User: The site on this lipocalin-like domain-containing protein from Pedobacter mixes nonpolar and aromatic side chains with acidic ones. How can a nanobody cover the greasy parts while accommodating the charges?

Target: MKSALKILFVLLVVLTSSCKKEFKETQEKMALLTKRSGWITLKVEKKSSTGTWLDITGTPLPHEKDNALIFDPWYKWAIDAGLLKLPGDAQIIAYGSWSFVDKGIQIEEGNLMEINELTETSLIVIVNSTTESFRYTYGHP

Starting nanobody: DVQLQESGGGLVQAGGSLRLSCAASGSLSRFASVGWWRQAPGKEREFVARITSTGRTDLADSVKGRFTISIDSAENTLALQMNRLKPEDTAVYYCFAKRLFPYWGQGTQVTVSS

Reply: Comparing each variant with its parent, the best design so far, offers clues. All structures and outcomes are computed rather than measured, with binding changes reflecting how a model rates each predicted interface. Numbering is sequential along each chain and follows no antibody scheme.

User: In the binder's CDR3, Tyr103 grazes target Glu109, Gly110 and Asn111. What does Y103R do?

Reply: It is predicted to be harmless, with no gain, so the parent stays. Arginine only brushes Gly110 and Asn111, suggesting a peripheral position.

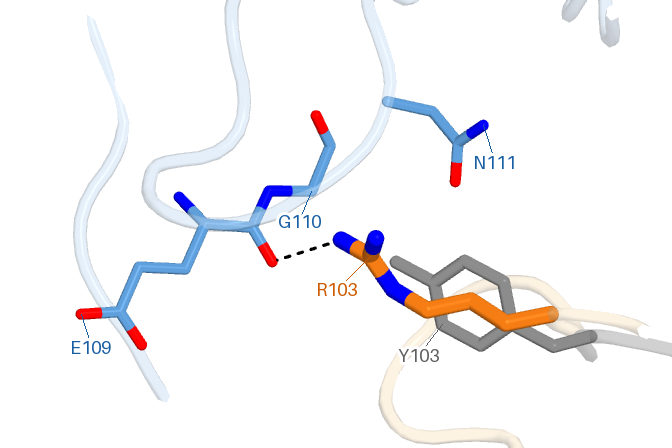
Y103R beside target Glu109, Gly110 and Asn111, with the old side chain gray, the new one orange and target residues blue. These views use one predicted model apiece and draw its polar contacts as dashes; the text goes by what most predictions agree on, which may be fewer bonds.

User: CDR3's Phe101 rests against target Asn111, Met113, Val127 and Tyr136. What about F101I?

Reply: Expected binding is about the same, and the edit is not kept. Isoleucine retains all but the Asn111 contact, so the aromatic ring appears dispensable.

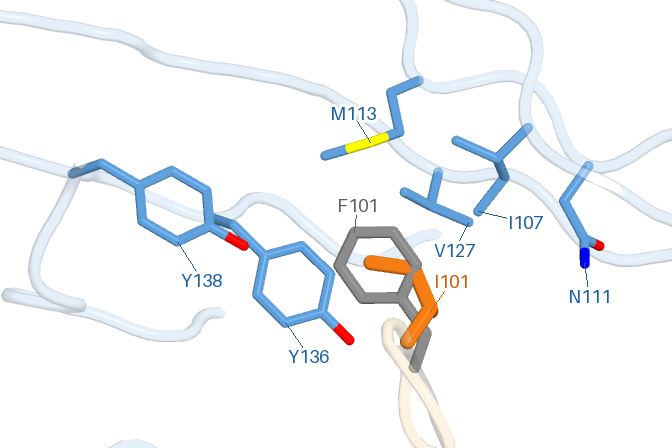
F101I with target Asn111, Met113, Val127 and Tyr136.

User: CDR3's Arg99 lies against target Trp77 and hydrogen-bonds to the backbone of Tyr95, Glu108 and Glu109. How does R99K fare?

Reply: The prediction is neutral, leaving the parent in place. Lysine keeps the Trp77 and Tyr95 contacts, so the other two bonds may add little.

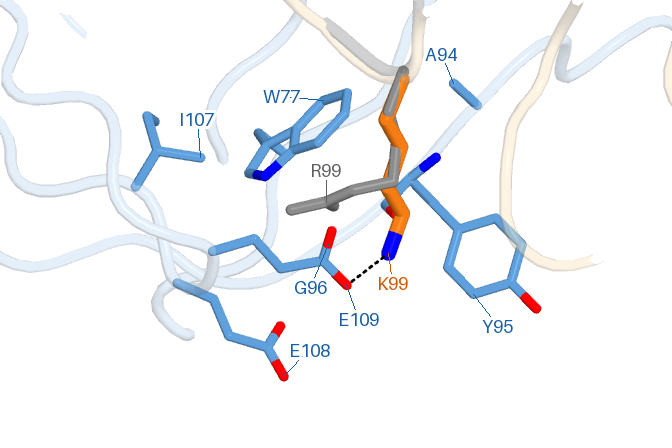
R99K with target Trp77, Tyr95, Glu108 and Glu109.

User: And A32M, where CDR1's alanine touches target Ile93?

Reply: This variant is expected to be a weaker binder and is dropped. Methionine reaches target Ala94 as well as Ile93, so lost contact is not the explanation. Its bulk may be awkward here.

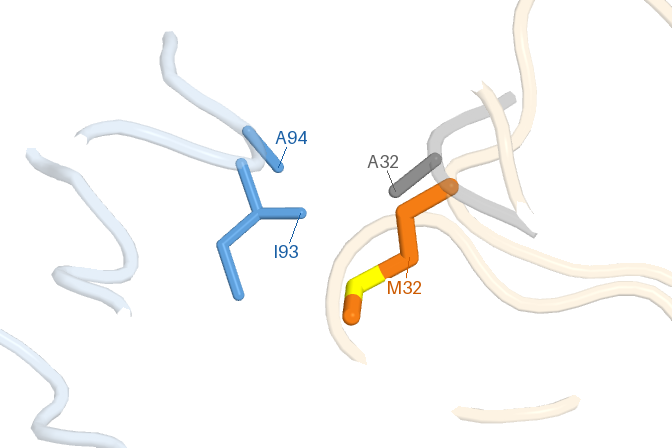
A32M with target Ile93 and Ala94.

User: What if that alanine against Ile93 takes the edit A32S?

Reply: Serine is predicted to be harmless, though the parent keeps alanine. The Ile93 contact persists, consistent with a position suited to small residues.

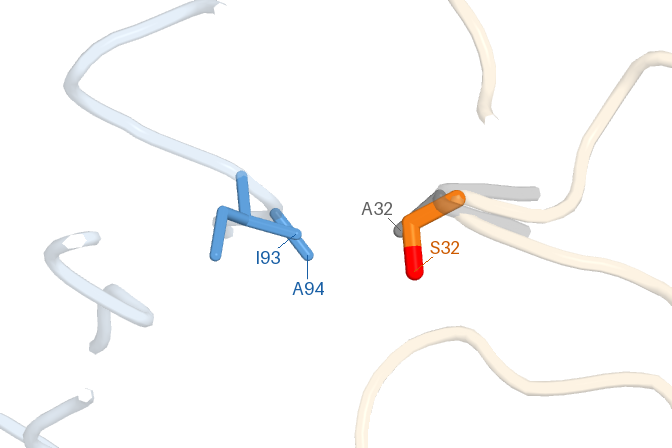
A32S with target Ile93 and Ala94.

User: Returning to binder Arg99, with its Trp77 contact and bonds to the target backbone, what does R99Q do?

Reply: Predicted binding holds steady, and so does the parent. Glutamine still meets Trp77 but makes none of those bonds, while binder Trp104 gains contact with target Phe134. Neither the charge nor the bonds seem essential.

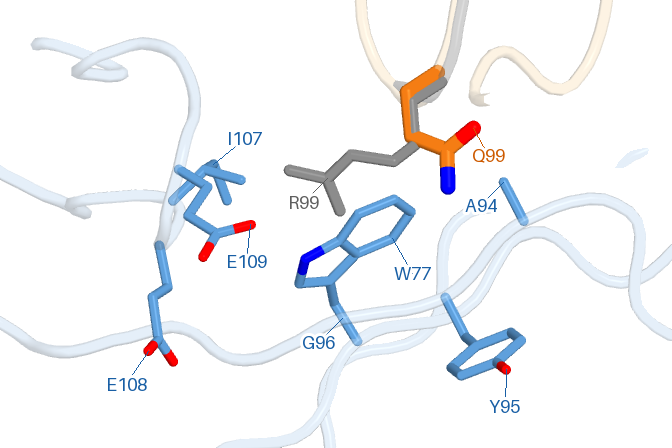
R99Q with target Trp77, Tyr95, Glu108 and Glu109.

User: How about F101L, replacing the ring that meets target Asn111, Met113, Val127 and Tyr136?

Reply: The edit is predicted to be helpful, and this variant becomes the parent. Leucine keeps only the Met113 and Tyr136 contacts. Elsewhere, binder Trp104 settles against target Phe134, and binder Leu100 leaves target Ile79. Since isoleucine brings no gain, leucine's particular shape may suit this nonpolar patch.

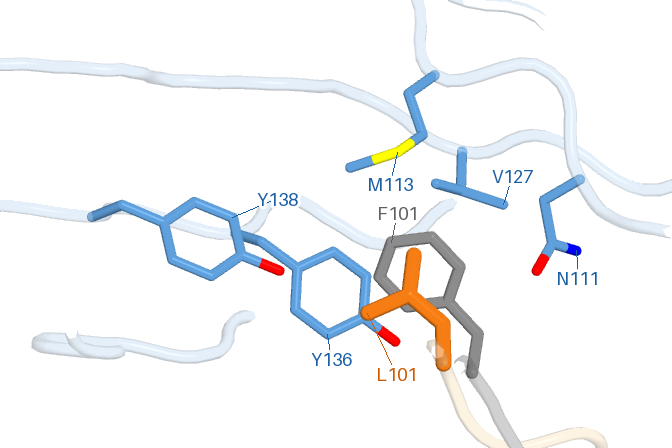
F101L with target Asn111, Met113, Val127 and Tyr136.

User: CDR2's Arg50 forms a salt bridge with target Glu64. What happens with R50H?

Reply: A stronger binder is expected, making this the new parent. Histidine only skims target Leu61 and Glu64, while binder Asp58 gains a hydrogen bond to target His63 despite nearing the acidic Glu64. Binder Arg99 loses its Trp77 contact. The shorter side chain may let CDR2 sit more favorably.

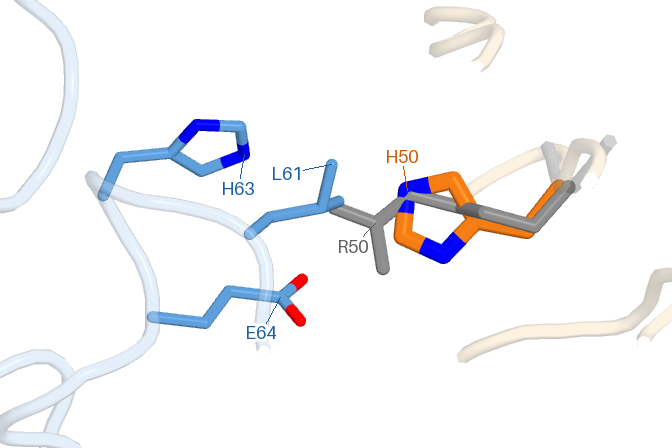
R50H with target Leu61, His63 and Glu64.

User: That Asp58 touches target Leu61 as well as bonding to His63 near Glu64. Does D58E matter?

Reply: It is predicted to make little difference and is not adopted. Glutamate bonds to His63, lies against it and remains near Glu64, so either acid seems to serve.

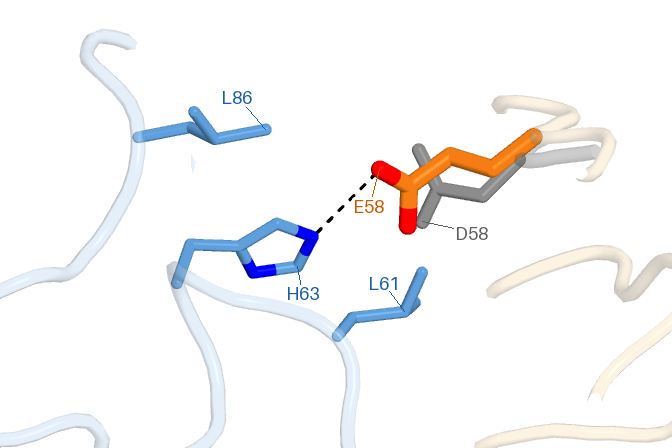
D58E with target Leu61, His63 and Leu86.

User: Consider R56K+D58G+L100Y+L101Y. In CDR2, Arg56 pairs with target Asp89, and Asp58 meets Leu61 and His63. In CDR3, Leu100 nestles against target Leu69, Trp77 and Ile107, and Leu101 against Met113 and Tyr136.

Reply: Together these are predicted to be very harmful, so the parent stands. The binder cannot be placed reliably, leaving no new contacts to interpret. Two tyrosines might crowd the nonpolar patch, but no single edit can be blamed.

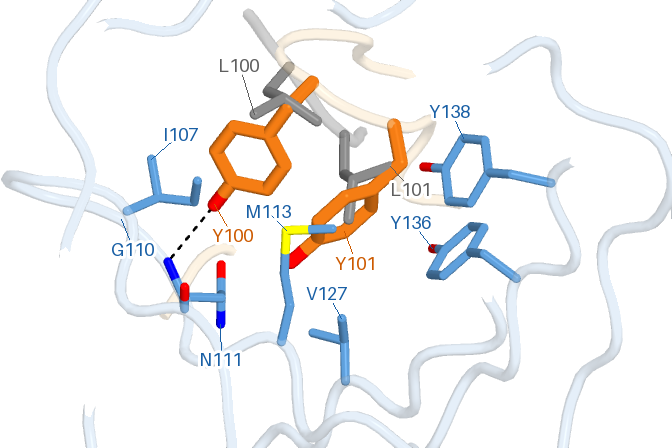
L100Y+L101Y with target Ile107, Met113, Val127 and Tyr136.

User: Consider S53D+R56T+D58E+R99K. CDR2's Ser53 has no stable contact, Arg56 pairs with target Asp89, Asp58 meets Leu61 and His63, and Arg99 bonds to the backbone of target Tyr95.

Reply: This variant is expected to be a stronger binder, and all four edits carry forward. Asp53 and Thr56 have no lasting partners, Glu58 holds Leu61 and His63 while close to Glu64 and Asp89, and Lys99 lies against target Trp77. In the binder's framework, Trp37 gains contact with target Thr59 and Pro60, Glu44 bonds to Thr59, and Arg45 is no longer near the like-charged target Lys46. A better-seated framework may explain the gain, but no one edit earns the credit.

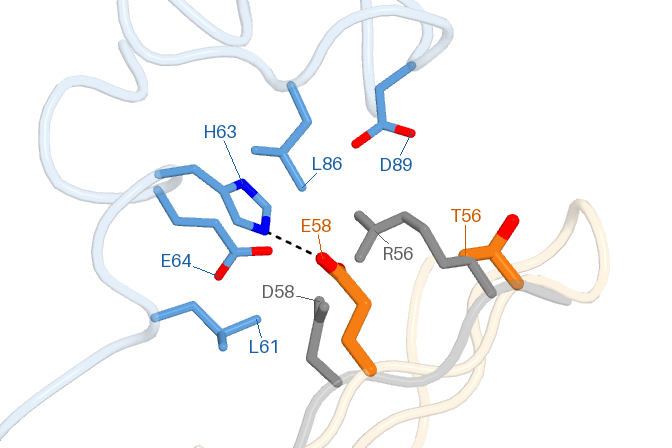
R56T+D58E with target Leu61, His63, Glu64 and Asp89.

User: Binder Glu58 now touches Leu61 and bonds to His63, close to two target acids. What does E58P do?

Reply: Proline is predicted to be harmful, so glutamate stays. The new residue scarcely reaches Leu61 and His63, and binder Glu44 loses its Thr59 bond, although His50 gains one to target Glu64. Losing the His63 bond or constraining the backbone probably outweighs any relief from repulsion.

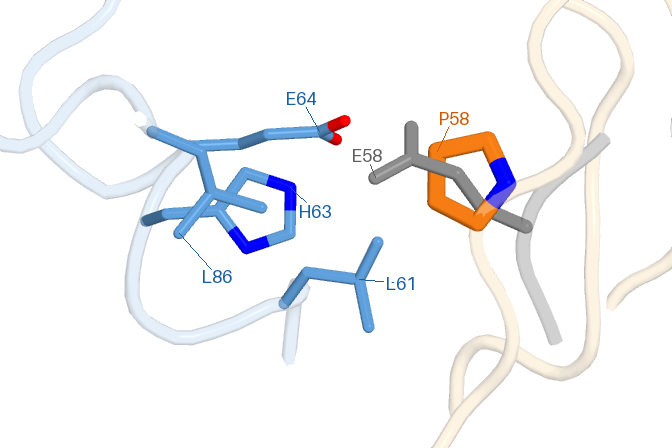
E58P with target Leu61, His63 and Glu64.

User: What about L101Y alone, at the leucine against target Met113 and Tyr136?

Reply: The expectation is a weaker binder, and leucine remains. Tyrosine keeps both contacts and adds target Ile107 and Val127. Touching more need not mean fitting better: its bulk or hydroxyl may be costly in these nonpolar surroundings.

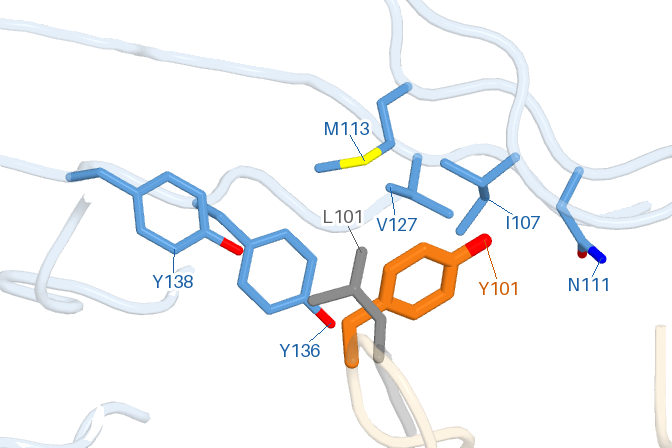
L101Y with target Ile107, Met113, Val127 and Tyr136.

User: How does L59F+L100A+L101T+P102D fare? CDR2's Leu59 grazes target Leu61, and CDR3's Pro102 grazes Tyr136. Leu100 meets target Leu69, Trp77 and Ile107, while Leu101 meets Met113 and Tyr136.

Reply: A far weaker binder is expected, and the parent is unchanged. No dependable binding arrangement emerges. Shrinking both CDR3 leucines plausibly removes important nonpolar contact, though the four effects cannot be separated.

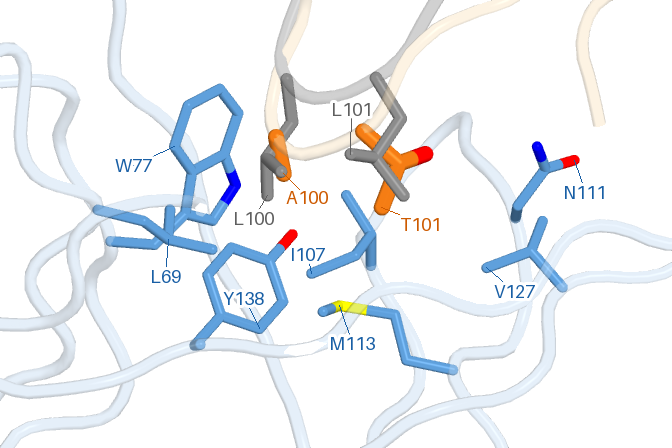
L100A+L101T with target Leu69, Trp77, Ile107 and Met113.

User: And L101E, at that same leucine beside Met113 and Tyr136?

Reply: It is predicted to be severely harmful and is discarded. Glutamate bonds to target Asn111 and still touches Tyr136, but loses Met113. Framework Trp37 and Phe47 lose contact with target Pro60, and Phe47 loses its backbone bond to Thr59. Placing a charge in a greasy patch likely costs more than a hydrogen bond repays.

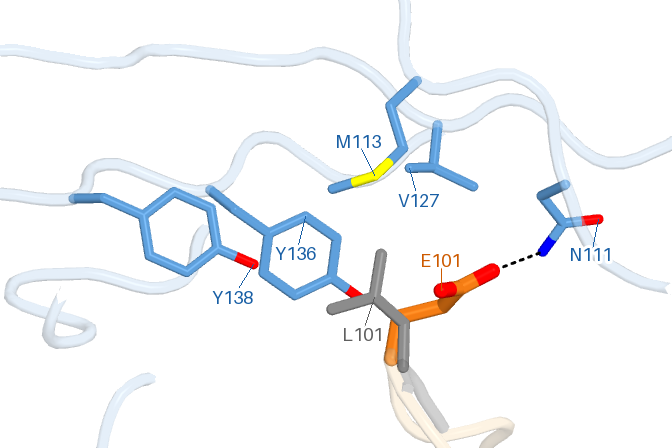
L101E with target Asn111, Met113 and Tyr136.

User: Which design comes out best overall?

Reply: The one carrying R50H+S53D+R56T+D58E+R99K+F101L. It is expected to be a far stronger binder than the start, and its interface is predicted with confidence.

Final nanobody: DVQLQESGGGLVQAGGSLRLSCAASGSLSRFASVGWWRQAPGKEREFVAHITDTGTTELADSVKGRFTISIDSAENTLALQMNRLKPEDTAVYYCFAKKLLPYWGQGTQVTVSS

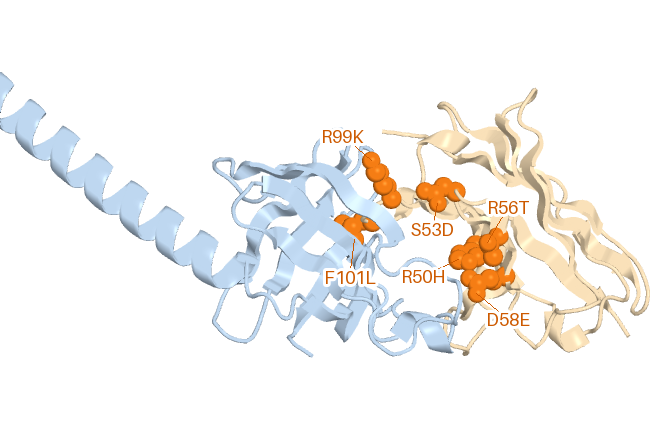
The final complex, with the target pale blue, the binder pale orange and side chains that differ from the start as orange spheres.

User: What does this target want from a binder?

Reply: The predictions favor a nonpolar CDR3 pair: Leu100 against target Leu69, Trp77 and Ile107, and Leu101 against Met113 and Tyr136. The evidence is firmer at 101, since 100 never changes alone. In CDR2, they favor histidine over arginine at 50, and a side chain at 58 that can hydrogen-bond to target His63. Binder position 99, beside Trp77, tolerates arginine, lysine or glutamine.

The modelled interface also uses the unedited framework. Binder Trp37, Glu44, Arg45 and Phe47 line the target loop from Ile56 to Leu61, partly through backbone hydrogen bonds, while Trp104 meets target Phe134.

The predictions argue against methionine at binder position 32, proline at 58, and tyrosine or especially glutamate at 101, and they suggest caution about replacing both CDR3 leucines at once.